A minibinder against a bacterial cytoplasmic protein

The target is a bacterial cytoplasmic protein, or possibly one domain of it.

Target sequence: MKNVVLFAFRGDSMCFIHVLLYGIELSESGINIRVVLEGESTKLIPELYNENSPLYNLAQKAIKLNLFEGVCKACSTMMGTIEEAKKRNLNILSDMSGHAGMARFINNGFEVITF

Starting binder sequence: GAIEMTLYLFMAYMRAMAGVRTVADARRAERRFAREVRAYIRELAAAGDSPEQREIVRVARGNYNWIRRYMRRQREEIRRRQ

A model of the two together, with the target as the first chain:
């Protein structure tokens, strides 16, 4: 089975739609897929739960498919979204000096794709 | 359904923004997006009056307003770079 993790860095909502589309496509194709929110993408966390955002419906599908591995602690703190992430029970990742690391994915045979 | 509507609005945004480089381009894109999506929402509203259909229309209007604000931010960014 192929293992893929998508690391989203960009905080652009219309670019993040692609992260969600690929996450869903790969999951439905039988790939073990995970999504990590890093960098500026952590500012988008409230939009994932905002019915008025174009991200909402895709994000809710991604949530039902359990695609979100988690969000970077340091970056979500800086972007002011850490409390929303905790409220929504997203995993808070800090294994790389307070940031979400890649090493454990690479060591476990994941292909890492960045956005 | 809701996913199909979201993708339609996203594709309408992509069509409108294709080739935008100037503030004038961005204003034209906003007008095109508004025209196309308002027509689409009218069609959604005309398709039925069930609670499910009313909810899809409500969400479409919310997404439309959100994307309009997003496009205005894009235009301001273009203005700052000129």
């Amino acid at each position: 089975m192929k293992n893929v993790v998508l690391f989203a860095f960009r905080g652009d909502s219309m670019c993040f739609i692609h992260v969600l589309l690929y996450g869903i496509e790969l999951s439905e194709s039988g790939i073990n897929i995970r999504v990590v929110l890093e960098g500026e993408s952590t500012k988008l966390i409230p939009e994932l739960y905002n019915e008025n955002s174009p991200l909402y419906n895709l994000a809710q599908k991604a949530i039902k498919l359990n695609l979100f591995e988690g969000v970077c602690k340091a970056c979500s703190t800086m972007m002011g979204t850490i409390e929303e992430a905790k409220k929504r029970n997203l995993n808070i990742l800090s294994d790389m000096s307070g940031h979400a690391g890649m090493a454990r994915f690479i060591n476990n045979g994941f292909e890492v794709i960045t956005f | 359904g809701a996913i199909e509507m979201t993708l339609y609005l996203f594709m309408a945004y992509m069509r409108a923004m294709a080739g935008v480089r100037t503030v004038a381009d961005a204003r034209r894109a906003e007008r095109r997006f508004a025209r196309e999506v308002r027509a689409y929402i009218r069609e959604l509203a005309a398709a039925g009056d069930s609670p499910e259909q009313r909810e899809i229309v409500r969400v479409a209007r919310g997404n439309y307003n959100w994307i309009r604000r997003y496009m205005r931010r894009q235009r301001e960014e273009i203005r700052r770079r000129q």

All structures and binding outcomes described here are computed, and none has been measured.

The first mutant carries L7R in binder helix 1, and with it in place the target is predicted to be engaged less well than by the starting design. Neither design can be placed reliably on the target, so there are no contacts to explain the loss. The starting design remains the running best.

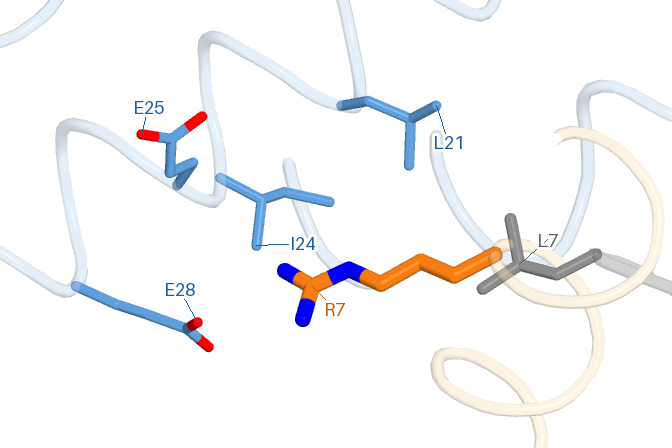
L7R near target Leu21, Ile24, Glu25 and Glu28, with the old side chain in gray, the new one in orange and target residues in blue. Throughout, dashed lines are the polar contacts of just the one model drawn; the text goes by what most predictions agree on, which may be fewer bonds.

The predicted outcome of N63Q, in helix 3, is improved engagement. With Asn63 the binder has no dependable placement, whereas Gln63 settles against a target loop, hydrogen bonding to the backbone of Glu51 and Ser53 and resting on Asn52, Ser53 and Pro54. Glutamine carries the same amide as asparagine, one methylene farther out, and that reach may be what brings it to the loop backbone. This mutant becomes the running best.

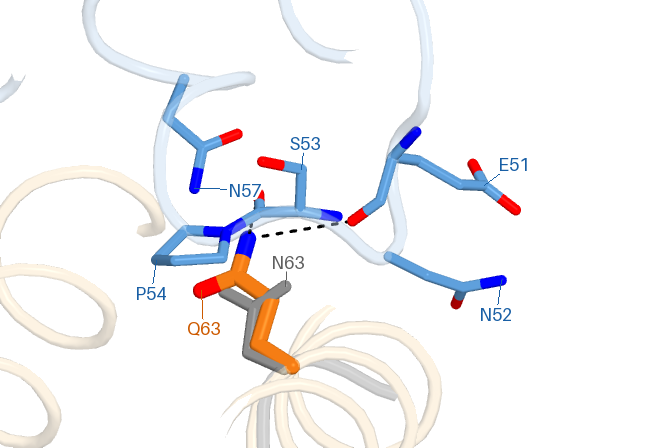
N63Q with target Glu51, Asn52, Ser53 and Pro54.

Introduce A2L, at the start of helix 1, and predicted binding does not shift. Alanine and leucine both hydrogen bond to target Asn57 through the binder's backbone, an interaction that asks little of the side chain. The substitution is not kept.

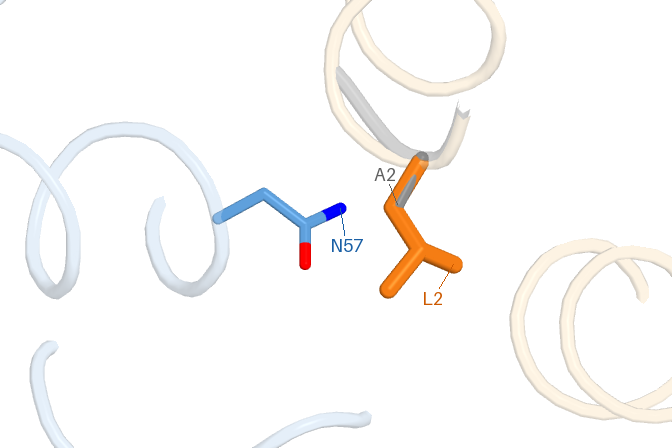
A2L with target Asn57.

With V59Q in place in helix 3, the target is predicted to be engaged far better than by the running best. Val59 only grazes target Glu51, while Gln59 lies against it and forms a hydrogen bond to target Asn57. A longer side chain with a polar tip seems to suit this polar surface, where valine has no hydrogen bond to offer. Elsewhere, binder Tyr70 comes to rest on target Asp12, and binder Leu7 eases away from target Leu21. V59Q joins N63Q in the running best.

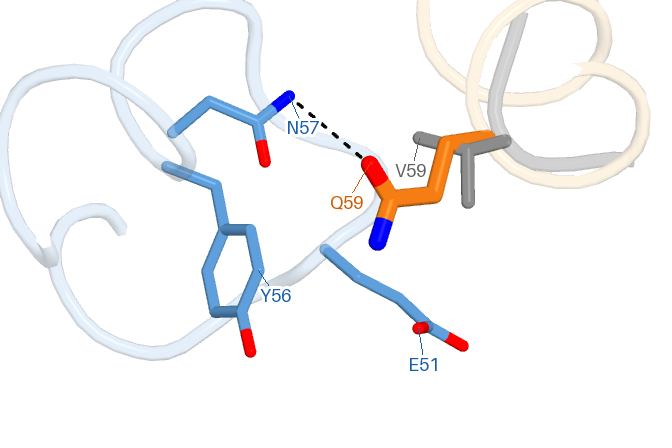
V59Q with target Glu51, Tyr56 and Asn57.

The outcome of F10E, in helix 1, is no change in computed engagement. The ring of Phe10 lies across Met14, Ile17 and His18 of a target helix. Glu10 keeps only the contact with Ile17, while binder Leu7 regains its packing against target Leu21. That gain may offset the loss, or the ring may contribute less than its contacts suggest. Phe10 is retained.

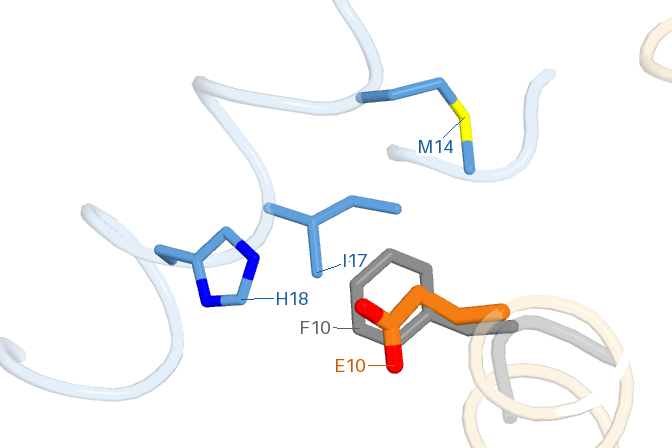
F10E with target Met14, Ile17 and His18.

Introduce Q59S in helix 3 and the result is a large decline in predicted binding. Serine scarcely reaches target Glu51 and Asn57, so both the packing and the hydrogen bond of Gln59 go. Binder Gln63 also loses its bond to the backbone of target Glu51 and its contact with Asn52. New packing by binder Ala2, Ile3 and Leu7, against target Asn57, Leu58 and Leu21 respectively, does not compensate. Position 59 appears to need length as well as polarity, and Gln59 stays.

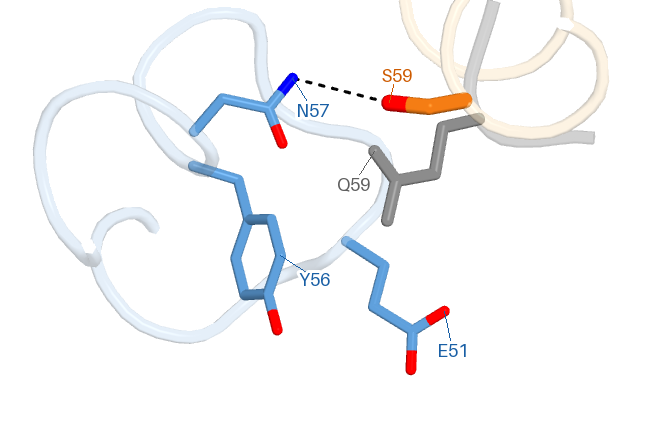
Q59S with target Glu51, Tyr56 and Asn57.

With G62E in helix 3, the modelled binder engages the target less well than the running best does. Gly62 only brushes target Asn52, and glutamate packs against it, so the mutant gains contact and still fares worse. The side chain may crowd the loop, or its carboxylate may give up water without finding a positive partner. The substitution is dropped.

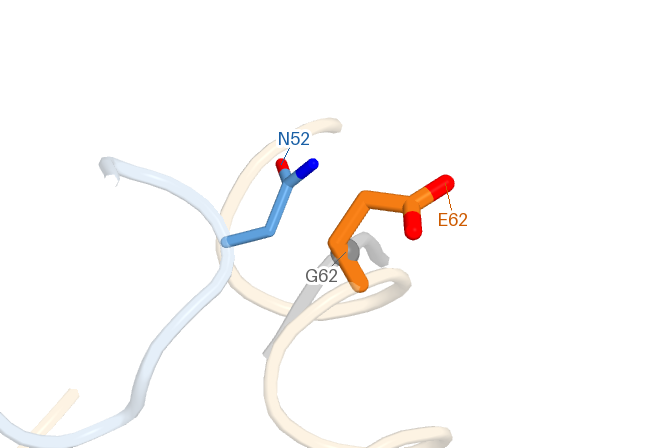
G62E with target Asn52.

For L7A, in helix 1, the predicted outcome is a loss of engagement. Leu7 makes only glancing contact with target Leu21 and Leu58, and alanine has no lasting contact at all. Even loose cover of these nonpolar residues may be useful, although leucine could also be supporting the binder's own fold. Leu7 remains.

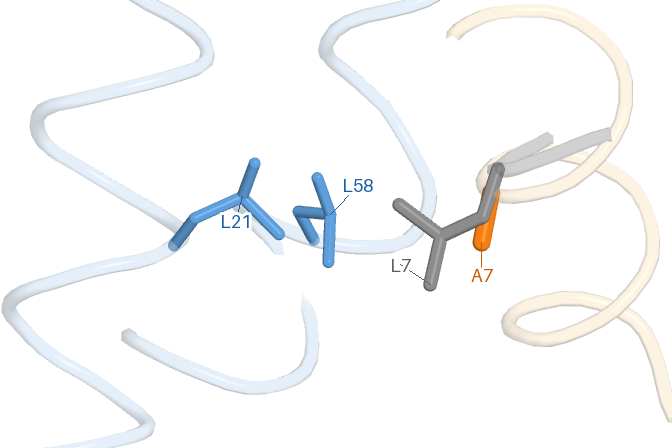
L7A with target Leu21 and Leu58.

Introduce L7F at the same position and predicted binding declines. Phenylalanine sits more firmly on target Leu21 than leucine does, so the contacts alone do not account for the result. Since alanine and, in the starting design, arginine also lose to leucine, a reasonable inference is that the position favors a medium-sized aliphatic side chain. The running best is unchanged.

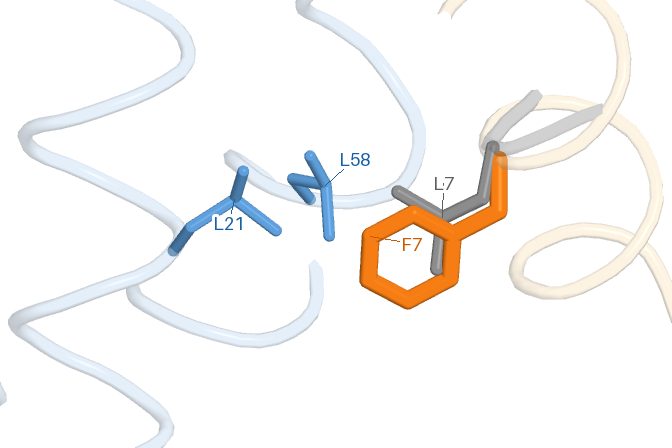
L7F with target Leu21 and Leu58.

With I67L in place in helix 3, the target is expected to be engaged about as well as by the running best. Ile67 rests on target Pro54, and leucine keeps that contact while adding one with target Met14. The two isomers seem to serve this nonpolar patch equally, with no evident benefit from the extra contact. Ile67 is kept.

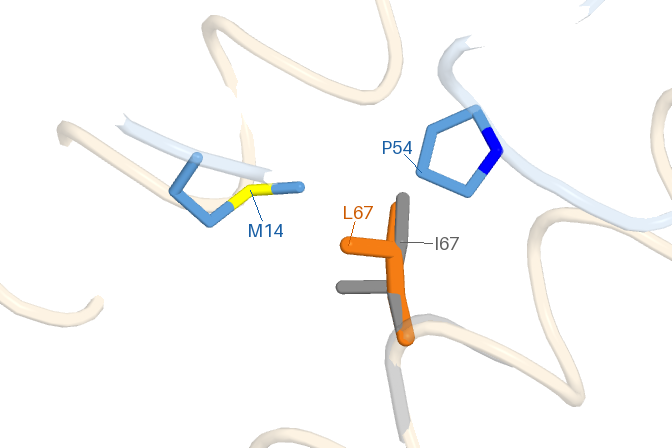
I67L with target Met14 and Pro54.

The outcome of I3R, early in helix 1, is a large loss of predicted engagement. Arginine lies against target Asn57 and Lys61, just as isoleucine does, but it brings a positive charge close to that of Lys61. With the packing partners unchanged, repulsion is a likely contributor. The mutant is set aside.

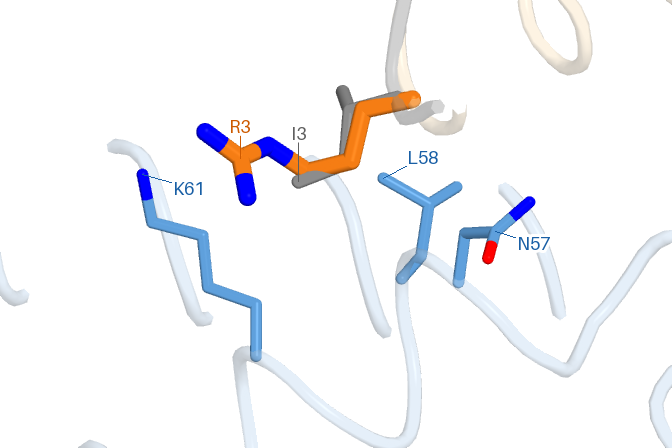
I3R with target Asn57, Leu58 and Lys61.

Introduce A2L again, now with Gln59 present in the binder, and there is no shift in computed binding. Both side chains merely skim target Asn57. The same result in two backgrounds suggests that this end of helix 1 has little use for added nonpolar bulk, and Ala2 stays.

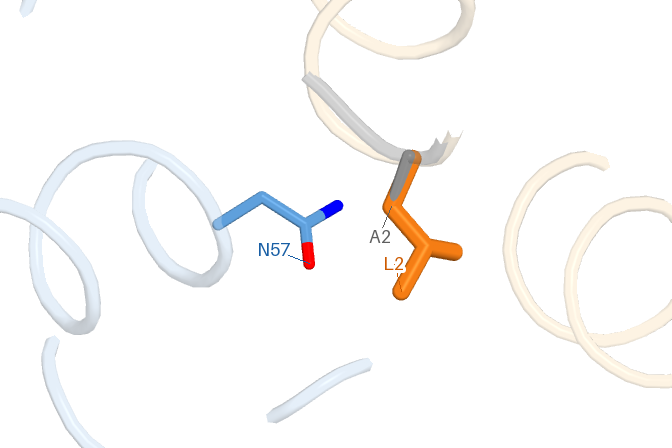
A2L with target Asn57.

With I3Q in helix 1, predicted engagement falls below that of the running best. Isoleucine packs against target Asn57 and Lys61, whereas glutamine lies against Leu58 and Lys61 and hydrogen bonds to the lysine. An exposed hydrogen bond competes with water and may not repay the loss of a branched nonpolar side chain. The decline is smaller than with arginine, which fits one cost for removing isoleucine and another for adding a like charge. Ile3 is retained.

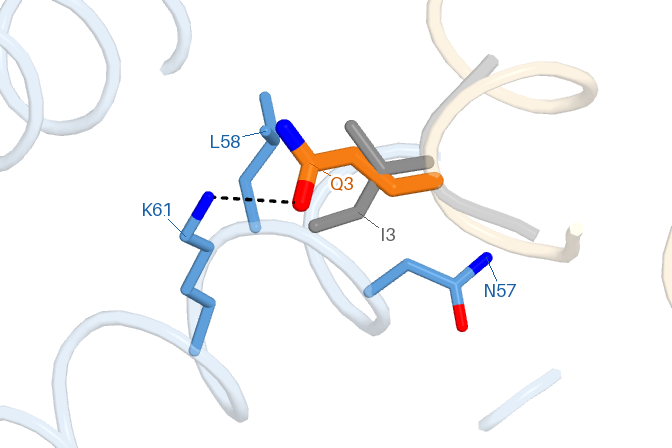
I3Q with target Asn57, Leu58 and Lys61.

The computed outcome of Q63A, in helix 3, is a large loss of engagement. In the running best, Gln63 hydrogen bonds to the backbone of target Glu51 and lies along Asn52, Ser53 and Pro54. Alanine packs only against Pro54, though its backbone bonds to that of Asn52. Binder Ala2 gains contact with target Asn57, and binder Ile3 and Thr6 with target Leu58, without making up the difference. Together with N63Q, this suggests that a long amide side chain anchors the binder to the loop. Gln63 stays.

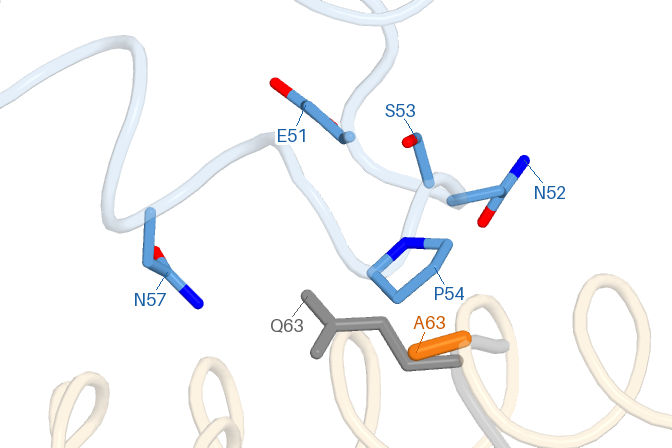
Q63A with target Glu51, Asn52, Ser53 and Pro54.

Introduce G62Q in helix 3 and what follows is a decline in predicted binding. Gln62 presses on target Asn52, which glycine hardly meets, while the binder's neighboring Gln63 loses its contact with Asn52 and its bond to the backbone of target Glu51. Binder Ile3 and Leu7 pick up packing against target Leu58 and Leu21 respectively. Because neutral glutamine and charged glutamate both lose here, bulk is a likelier shared cause than charge. Gly62 is kept.

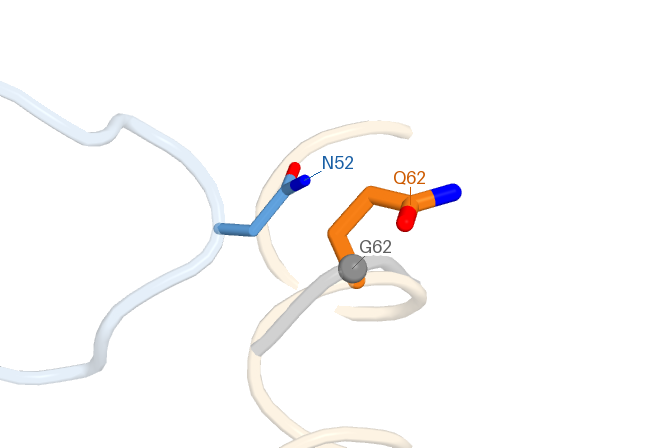
G62Q with target Asn52.

With M14E in binder helix 1, the target is predicted to be engaged better than by the running best. The binder's Met14 has no persistent contact with the target, and Glu14 just reaches target His18. A carboxylate can interact favorably with histidine and tolerates solvent better than methionine, but so faint a contact leaves the cause uncertain. M14E is carried forward in the running best.

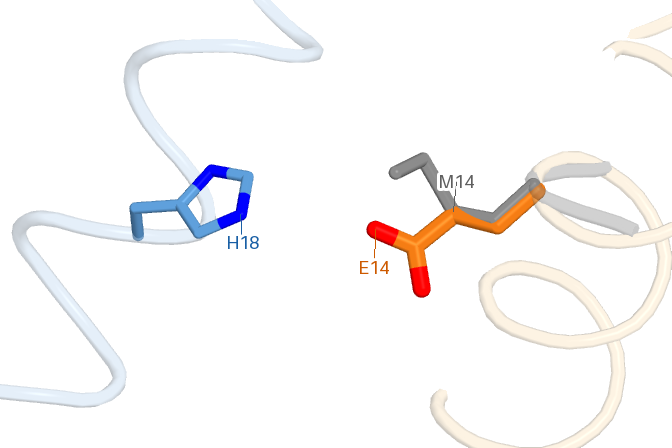
The binder's M14E with target His18.

The outcome of R32Q, in helix 2, is no change in predicted engagement. Neither side chain makes sustained contact with the target, which is probably why removing the charge has no evident effect. The substitution is not adopted.

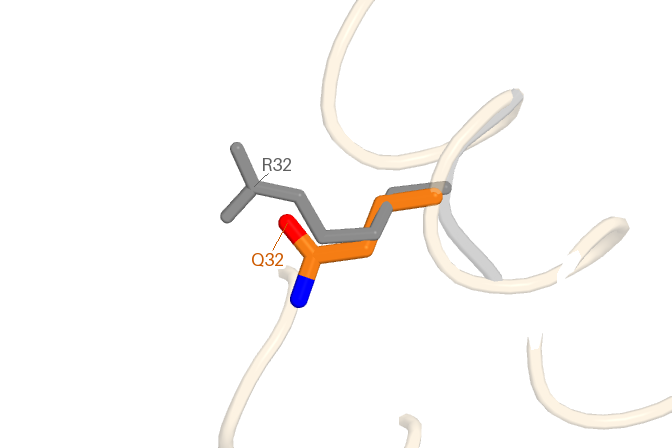
R32Q, with no target residue close enough to be drawn.

The best design overall carries N63Q, V59Q and M14E. It is predicted to bind far better than the starting design, and its interface is modelled with confidence.

Final binder sequence: GAIEMTLYLFMAYERAMAGVRTVADARRAERRFAREVRAYIRELAAAGDSPEQREIVRQARGQYNWIRRYMRRQREEIRRRQ

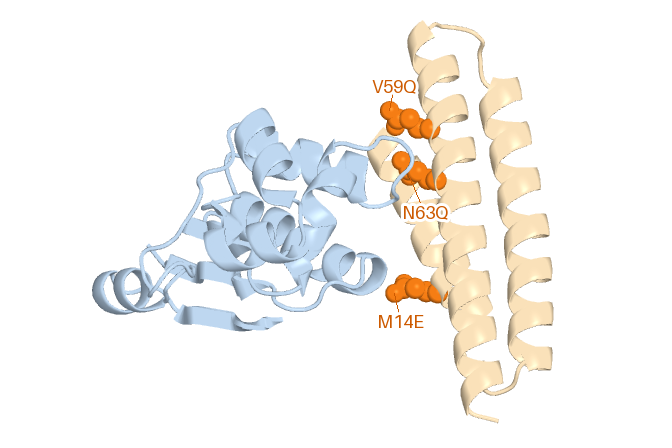
The whole final complex, with the target in pale blue, the binder in pale orange and the side chains that differ from the start as orange spheres.

The predictions favor, above all, a binder that lays helix 3 along the target from Glu51 to Asn57, with glutamine at positions 59 and 63. In the final model, Gln59 hydrogen bonds to target Asn57 and packs against Glu51 and Tyr56, while Gln63 bonds to the backbone of target Glu51 and Ser53. The shorter side chains examined at either position fare worse, even when polar. At binder position 62, glycine is preferred to glutamate or glutamine, perhaps because it leaves room for the loop, and at 67 either isoleucine or leucine covers target Pro54.

Other binder residues complete the modelled interface, although no substitution tests them. Trp66 spans target Ser13, Met14 and the loop from Asn52 to Pro54. Tyr13 and Tyr70 lie against target Met14, Tyr70 also hydrogen bonds to target Asp12, and Thr6 bonds to target Asn57. Arg58 forms a salt bridge with target Glu51, which also has the like charge of binder Glu55 nearby.

On helix 1, the predictions favor aliphatic side chains at positions 3 and 7, isoleucine and leucine respectively, and glutamate over methionine at 14. Positions 2 and 10 tolerate the substitutions tried. The features to avoid are a positive charge beside target Lys61, a small, aromatic or positively charged replacement for binder Leu7, added bulk at binder position 62, and any shortening of the two glutamines at 59 and 63.